Mutations at the face between a nanobody and a helical archaeal protein

The surface that the nanobody covers is built mostly from helices. It has small greasy and polar patches, one acidic spot, and a large share of positively charged arginines. The target is a UPF0147 family protein from Archaea, and the binder is a nanobody of 124 residues. The structures here are computer predictions, and each effect is judged from the predicted binding interface, so nothing has been measured.

Target sequence: MKAEQLNPLADVITVLGDIASDQNVPRNVRARMQGLLSRMQSPAEQSVKVHDAHNALDEVSGDINLDPFTRTQVYSAISMLEKLQ

Starting nanobody: QVQLVESGGGLVQPGGSLRLSCAASGFTLSKATMAWFRQAPGKEREGVSWLGPFIDRTTYVDSVKDRFTISRHNANNTVYLQMNMLKPEDTAIYYCAAEVFDESSDGYELYDYWGQGTQVTVSS

Predicted complex (target, then binder):
Amino acid sequence: MKAEQLNPLADVITVLGDIASDQNVPRNVRARMQGLLSRMQSPAEQSVKVHDAHNALDEVSGDINLDPFTRTQVYSAISMLEKLQ
Amino acid sequence: QVQLVESGGGLVQPGGSLRLSCAASGFTLSKATMAWFRQAPGKEREGVSWLGPFIDRTTYVDSVKDRFTISRHNANNTVYLQMNMLKPEDTAIYYCAAEVFDESSDGYELYDYWGQGTQVTVSS
Repeated sequence: MKAEQLNPLADVITVLGDIASDQNVPRNVRARMQGLLSRMQSPAEQSVKVHDAHNALDEVSGDINLDPFTRTQVYSAISMLEKLQ
Repeated sequence: QVQLVESGGGLVQPGGSLRLSCAASGFTLSKATMAWFRQAPGKEREGVSWLGPFIDRTTYVDSVKDRFTISRHNANNTVYLQMNMLKPEDTAIYYCAAEVFDESSDGYELYDYWGQGTQVTVSS
């Protein structure tokens, strides 16, 4: 239990990094993911980071220009965050 | 000021190797997407390799997979492109590029920066 809670954001960060570096992802989405990744590296509390990430990904999920693969990645990251609430 | 300075280009025989360097300044290297592009005479500039922010995800165009390796060396604030098994088709001016985001904008703006380029010529 404690080990999982000590590394709960690692999988989310990996997904965000995949999106941020994928050249098929629209530039505005890559920028948002780069910004979120930067904030996830800060010393902020986990609950703050979880809410921040969830809000950012909710905004991105509404972008009509995402291809199906990227949209699946976004929903997967949201699902991971919901388990941390 | 953001600056990108490439070096390491030159003339090499087919099958040879070169390592390109991109010395970066004016931003935190690990926070940006770093990339190499190339432009052959009479052709459009094309992406070659990318190194993603923070987790260092590497991506390559299919034509260079298994031959080129992008890497970062934090002590020198430098990105490298190791190019092996070079082919005449790899002849081009190679450019280092960075996508750097501006946290101060509501839209999370990305700004592109480019080096001046370094010539790679692969000639039999």

Residues are numbered sequentially along each chain. In the starting nanobody, the CDR2 loop lays W50 on the target's Q23, P53 on A20 and Q34, F54 on L37, S38 and Q41, and I55 on T14 and G17, while R57 forms a salt bridge with D18. In CDR3, E99 pairs with the target's R27 and R30, and D112 pairs with R27. F101 rests on Q34 and G35, E103 hydrogen-bonds to S38, and L110 packs on R27, R30 and A31 while its backbone hydrogen-bonds to R27. This is the first working design.

What happens with P53→S/E103→S, when P53 sits on the target's A20 and Q34 and E103 hydrogen-bonds to S38? The mutant is predicted to destabilize the complex strongly, and the working design stays. The model no longer places either serine with confidence. Serine is smaller and less greasy than proline and lacks glutamate's charge, so both sites may lose something, but the pair cannot be separated.

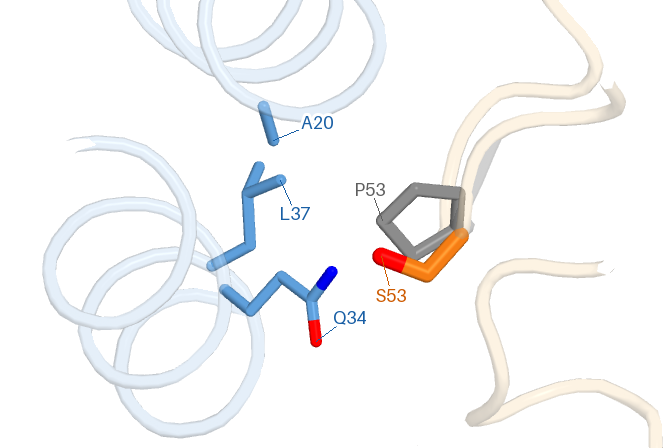
P53→S, with the old side chain in gray and the new one in orange, beside the target's A20, Q34 and L37 in blue. Only one of the repeated predictions is pictured each time, with dashes for its possible hydrogen bonds; only those that persist from model to model count as bonds in the text.

Could an aromatic ring replace the charge at R57, the partner of the target's D18? The mutation is R57→Y. It is predicted to be severely harmful, so R57 remains. Y57 has no reliable position in the model. Tyrosine carries no positive charge to answer D18, which is a likely reason.

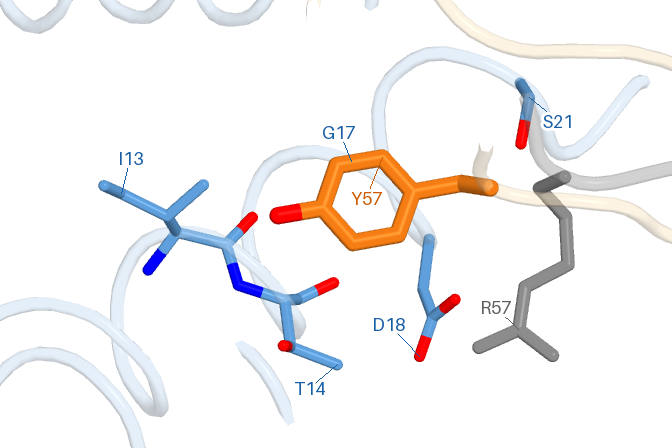
R57→Y near the target's I13, T14, G17, D18 and S21.

Now take K31→R/F101→L. K31, in CDR1, only grazes the target's Q34 and S38, while F101 packs on Q34 and G35. How does the pair fare? This mutant is predicted to destabilize the complex, and it is not kept. Neither new side chain is placed confidently. Leucine gives up the aromatic ring and arginine keeps the positive charge, but the result does not say which change matters.

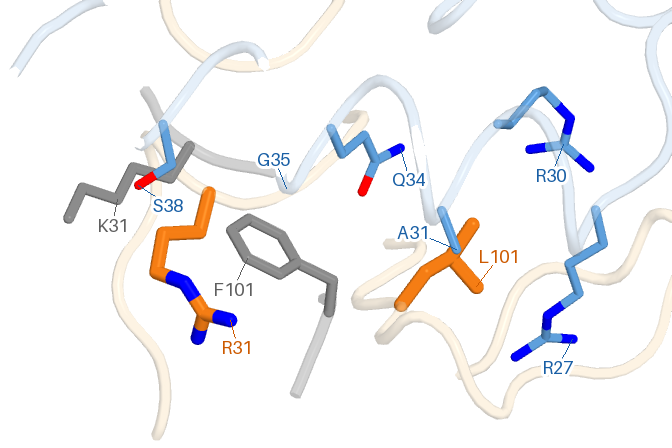
F101→L and K31→R near the target's R27, R30, A31, Q34, G35 and S38.

F54 covers the target's L37, S38 and Q41, and E99 bridges to R27 and R30. What does F54→I/E99→P do? The combination is predicted to be strongly harmful, and the working design is unchanged. No dependable contacts remain at either position. Proline cannot supply the negative charge that faces two arginines, which probably contributes, though the smaller isoleucine may share the blame.

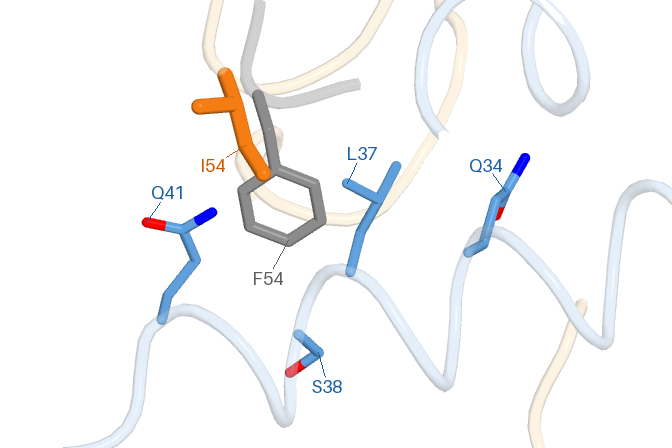
F54→I beside the target's Q34, L37, S38 and Q41.

Is there room for a much larger side chain at I55, which packs on the target's T14 and G17? I55→W tests this. The mutant is predicted to destabilize the complex, so isoleucine stays. The model is unsure where W55 goes. Tryptophan's bulk is probably too much for this spot.

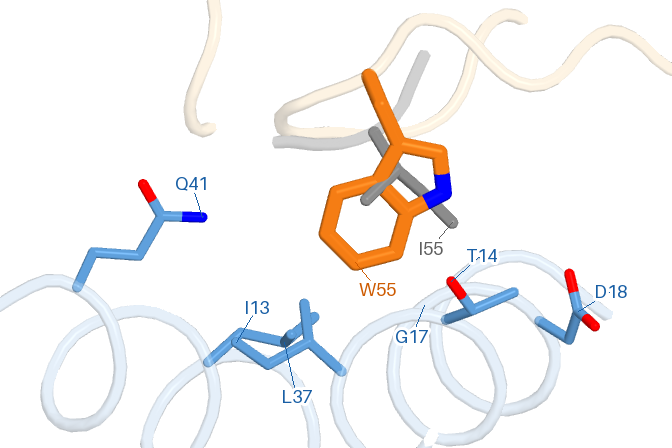
I55→W near the target's I13, T14, G17, D18, L37 and Q41.

F54 comes up again, this time alone: F54→N puts a small polar side chain where a ring lies against the target's L37, S38 and Q41. Does the complex tolerate it? It is predicted to be harmful, and F54 is retained. N54 finds no trustworthy placement. Asparagine offers far less greasy surface, a plausible cause.

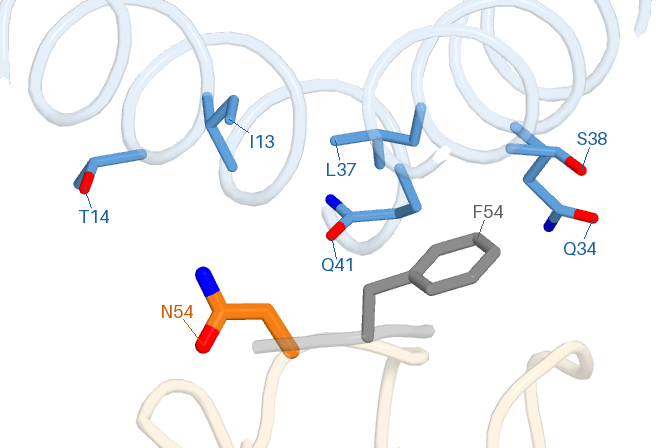
F54→N beside the target's I13, T14, Q34, L37, S38 and Q41.

What if K31, which makes only light contact with the target's Q34 and S38, becomes a short polar residue? The mutation is K31→S. This one is predicted to stabilize the complex, and it is carried into the working design. The backbone of S31 now hydrogen-bonds to Q34. Removing a positive charge from a surface rich in arginine may also help.

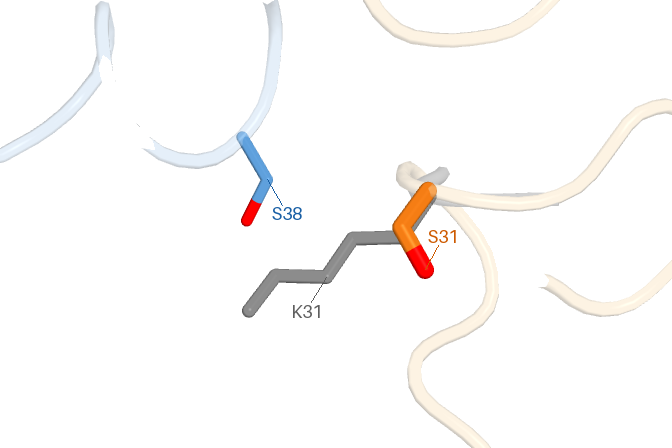
K31→S near the target's S38.

With S31 in place, consider G52→K/L110→F. G52 lightly touches the target's S21; L110 packs on R27, R30 and A31, and its backbone hydrogen-bonds to R27. Can both sites take more bulk? The mutant is predicted to destabilize the complex strongly and is dropped. Both new residues lack a confident position. Added size at either site could be the problem, and nothing here tells them apart.

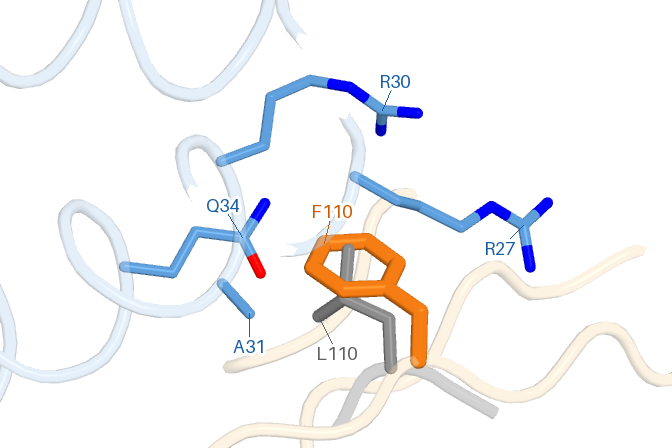
L110→F near the target's R27, R30, A31 and Q34.

Would a negative charge suit the F54 site? In F54→E/E109→Q, glutamate replaces the ring over the target's L37, S38 and Q41, and E109, which just brushes A31, loses its charge. The predicted effect is heavily harmful, and the working design holds. Neither residue is confidently placed. A charged side chain is a poor substitute for a greasy ring, though E109→Q may contribute.

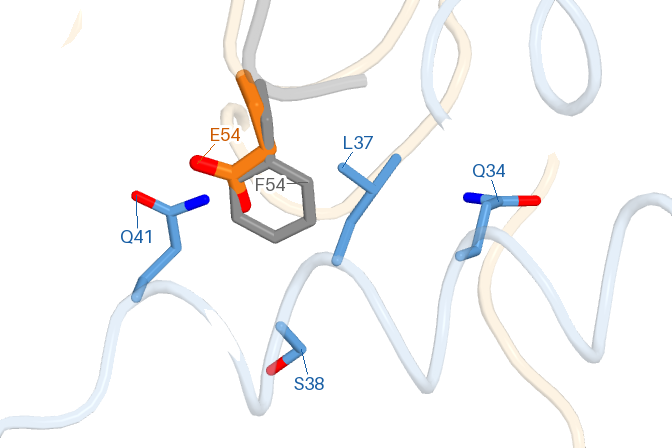
F54→E beside the target's Q34, L37, S38 and Q41.

I55 now packs on the target's I13, T14 and G17. Can glutamine, longer and polar, do the same job in I55→Q? It is predicted to destabilize the complex, so I55 stays. Q55 keeps only I13, and neighboring R57 loses its packing on S21. Glutamine's polarity probably suits this greasy contact poorly.

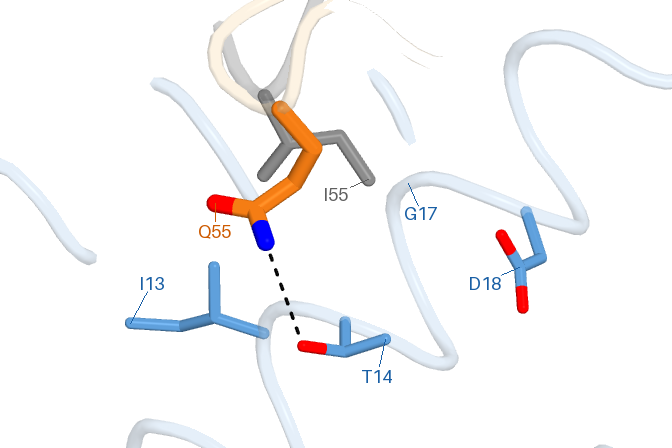
I55→Q near the target's I13, T14, G17 and D18.

What follows from moving a negative charge within CDR3? L110→E/D112→G adds an acid where L110 packs on the target's R27, R30 and A31, and removes the one that bridges to R27. The pair is predicted to be harmful and goes no further. E110 does gain a salt bridge with R30, and Y111 hydrogen-bonds to Q23. But L110's packing and backbone hydrogen bond are lost, G112 has no steady contact, F101 leaves G35, and Y108 leaves R32. The new charge pair apparently does not repay those losses.

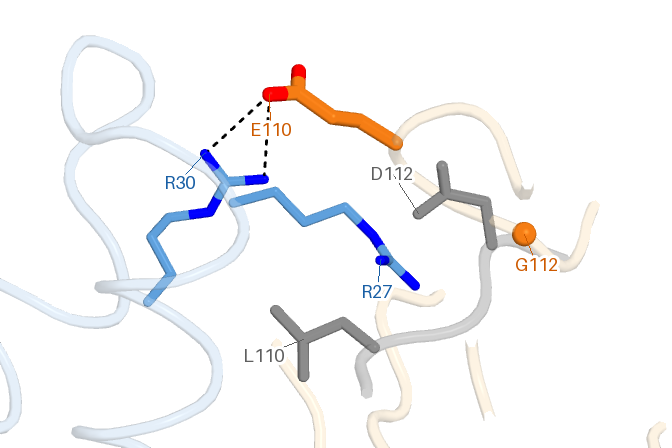
L110→E and D112→G near the target's R27 and R30.

F101 packs on the target's A31, Q34 and G35. How much does its ring matter when F101→T is made alone? Surprisingly little: the mutant is predicted to be harmless, with no clear gain, and F101 stays in the working design. T101 only skims the same three residues. The contacts do not explain why so much lost packing costs so little.

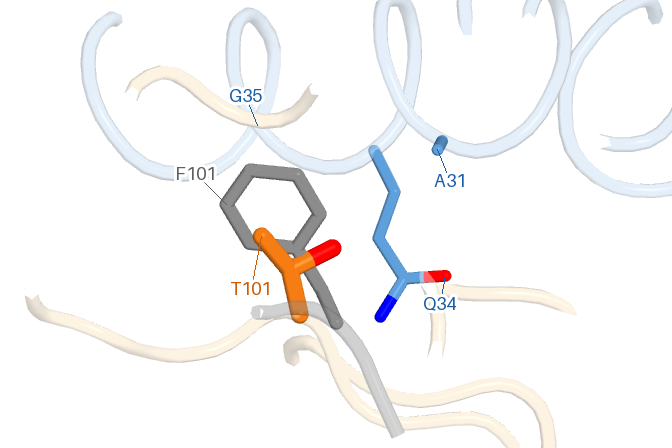
F101→T near the target's A31, Q34 and G35.

Next comes G52→K/P53→G, in which G52 grazes the target's S21 and P53 packs on A20 and Q34. Can the bulk shift by one position? The mutant is predicted to destabilize the complex severely, and it is set aside. Neither residue has a settled pose. Glycine has no side chain to replace proline's packing, while lysine adds length and charge; either could be at fault.

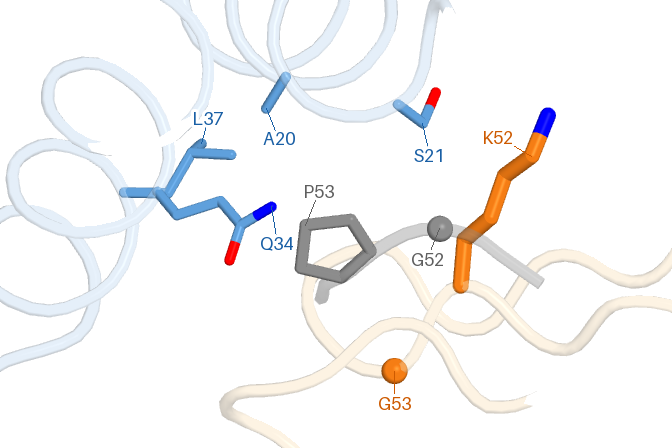
P53→G and G52→K near the target's A20, S21, Q34 and L37.

Does the partner of D18 have to be arginine? In R57→K/Y111→E, R57 starts with a salt bridge to the target's D18 and packing on S21, and Y111 barely meets R27. Together the mutations are predicted to be helpful, and both enter the working design. K57 keeps the salt bridge and packs on D18 and S21, while E111 still only grazes R27. A negative charge near R27 may be favorable, but the gain belongs to the pair.

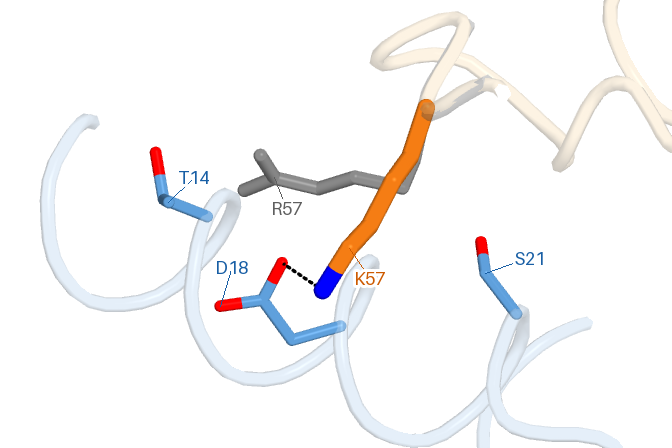
R57→K near the target's T14, D18 and S21.

Y108 packs on the target's A31 and R32, and its neighbor E109 touches A31 only lightly. What does Y108→Q/E109→Y do? The new mutant is predicted to stabilize the complex further, and both mutations are kept. Yet Q108 makes only faint contact with A31, R32, G35 and R39, Y109 still just brushes A31, and L110 no longer packs on R27. These contacts do not account for the improvement.

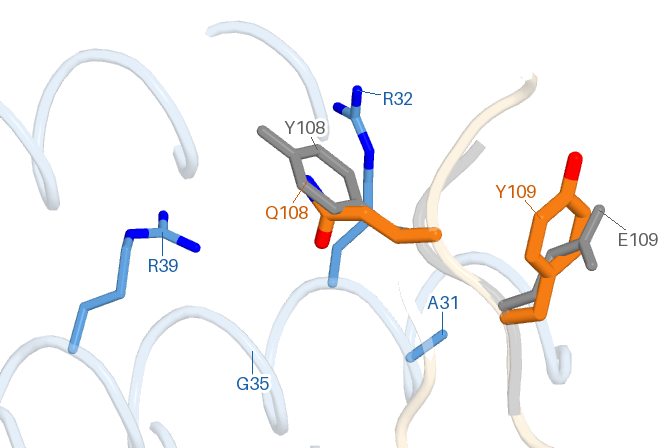
Y108→Q and E109→Y near the target's A31, R32, G35 and R39.

Do the changes made so far alter how I55 responds to glutamine? I55→Q returns, with I55 again resting on the target's I13, T14 and G17. Once more it is predicted to be harmful, and isoleucine remains. Q55 holds on to I13 alone, and K57 loses its packing on S21. The repeated pattern fits a site that prefers a greasy side chain.

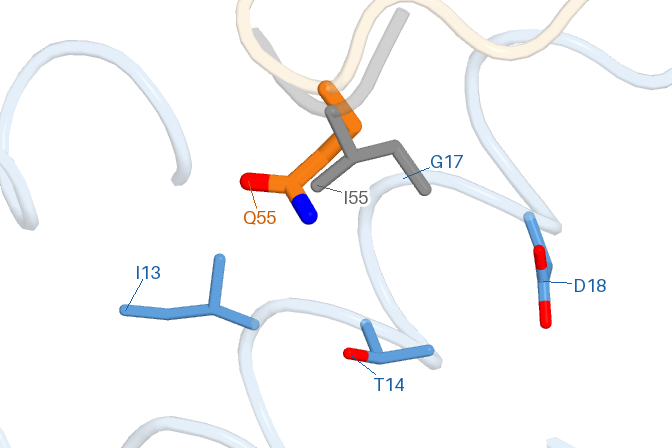
I55→Q near the target's I13, T14, G17 and D18.

The last working design is therefore the best overall. It carries K31→S, R57→K, Y108→Q, E109→Y and Y111→E, and is predicted to be far better than the starting nanobody.

Final nanobody: QVQLVESGGGLVQPGGSLRLSCAASGFTLSSATMAWFRQAPGKEREGVSWLGPFIDKTTYVDSVKDRFTISRHNANNTVYLQMNMLKPEDTAIYYCAAEVFDESSDGQYLEDYWGQGTQVTVSS

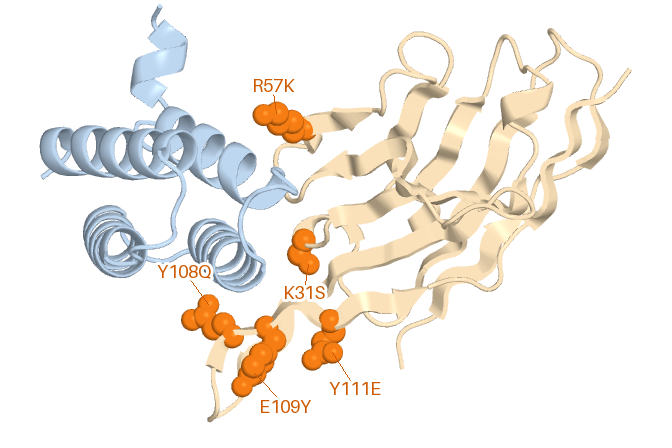
The whole final complex, with the target in pale blue, the binder in pale orange, and the side chains that differ from the start as orange spheres.

What does this target want from a binder? The predictions favor a CDR2 that is mostly greasy, with one positive charge. At 55, a medium-sized greasy residue suits I13, T14 and G17; tryptophan and glutamine both do worse. At 54, an aromatic ring over L37, S38 and Q41 is the safest choice, since asparagine alone is harmful and isoleucine and glutamate fail in company. Position 57 should stay positive to meet D18: lysine works alongside Y111→E, while tyrosine fails. P53 and G52 are best left alone, though their mutations were never tested singly.

In CDR3, acids at 99 and 112 answer the arginines R27 and R30, and L110 adds packing and a backbone hydrogen bond. Keeping all three is prudent, although each was changed only with a partner. Position 101 is more forgiving, as threonine is harmless there. At 31, a small polar serine is favored over lysine. The gains at 108, 109 and 111 came in pairs, so their separate shares remain unknown. Avoid oversized or polar side chains at 55, loss of the ring at 54, and loss of the positive charge facing D18.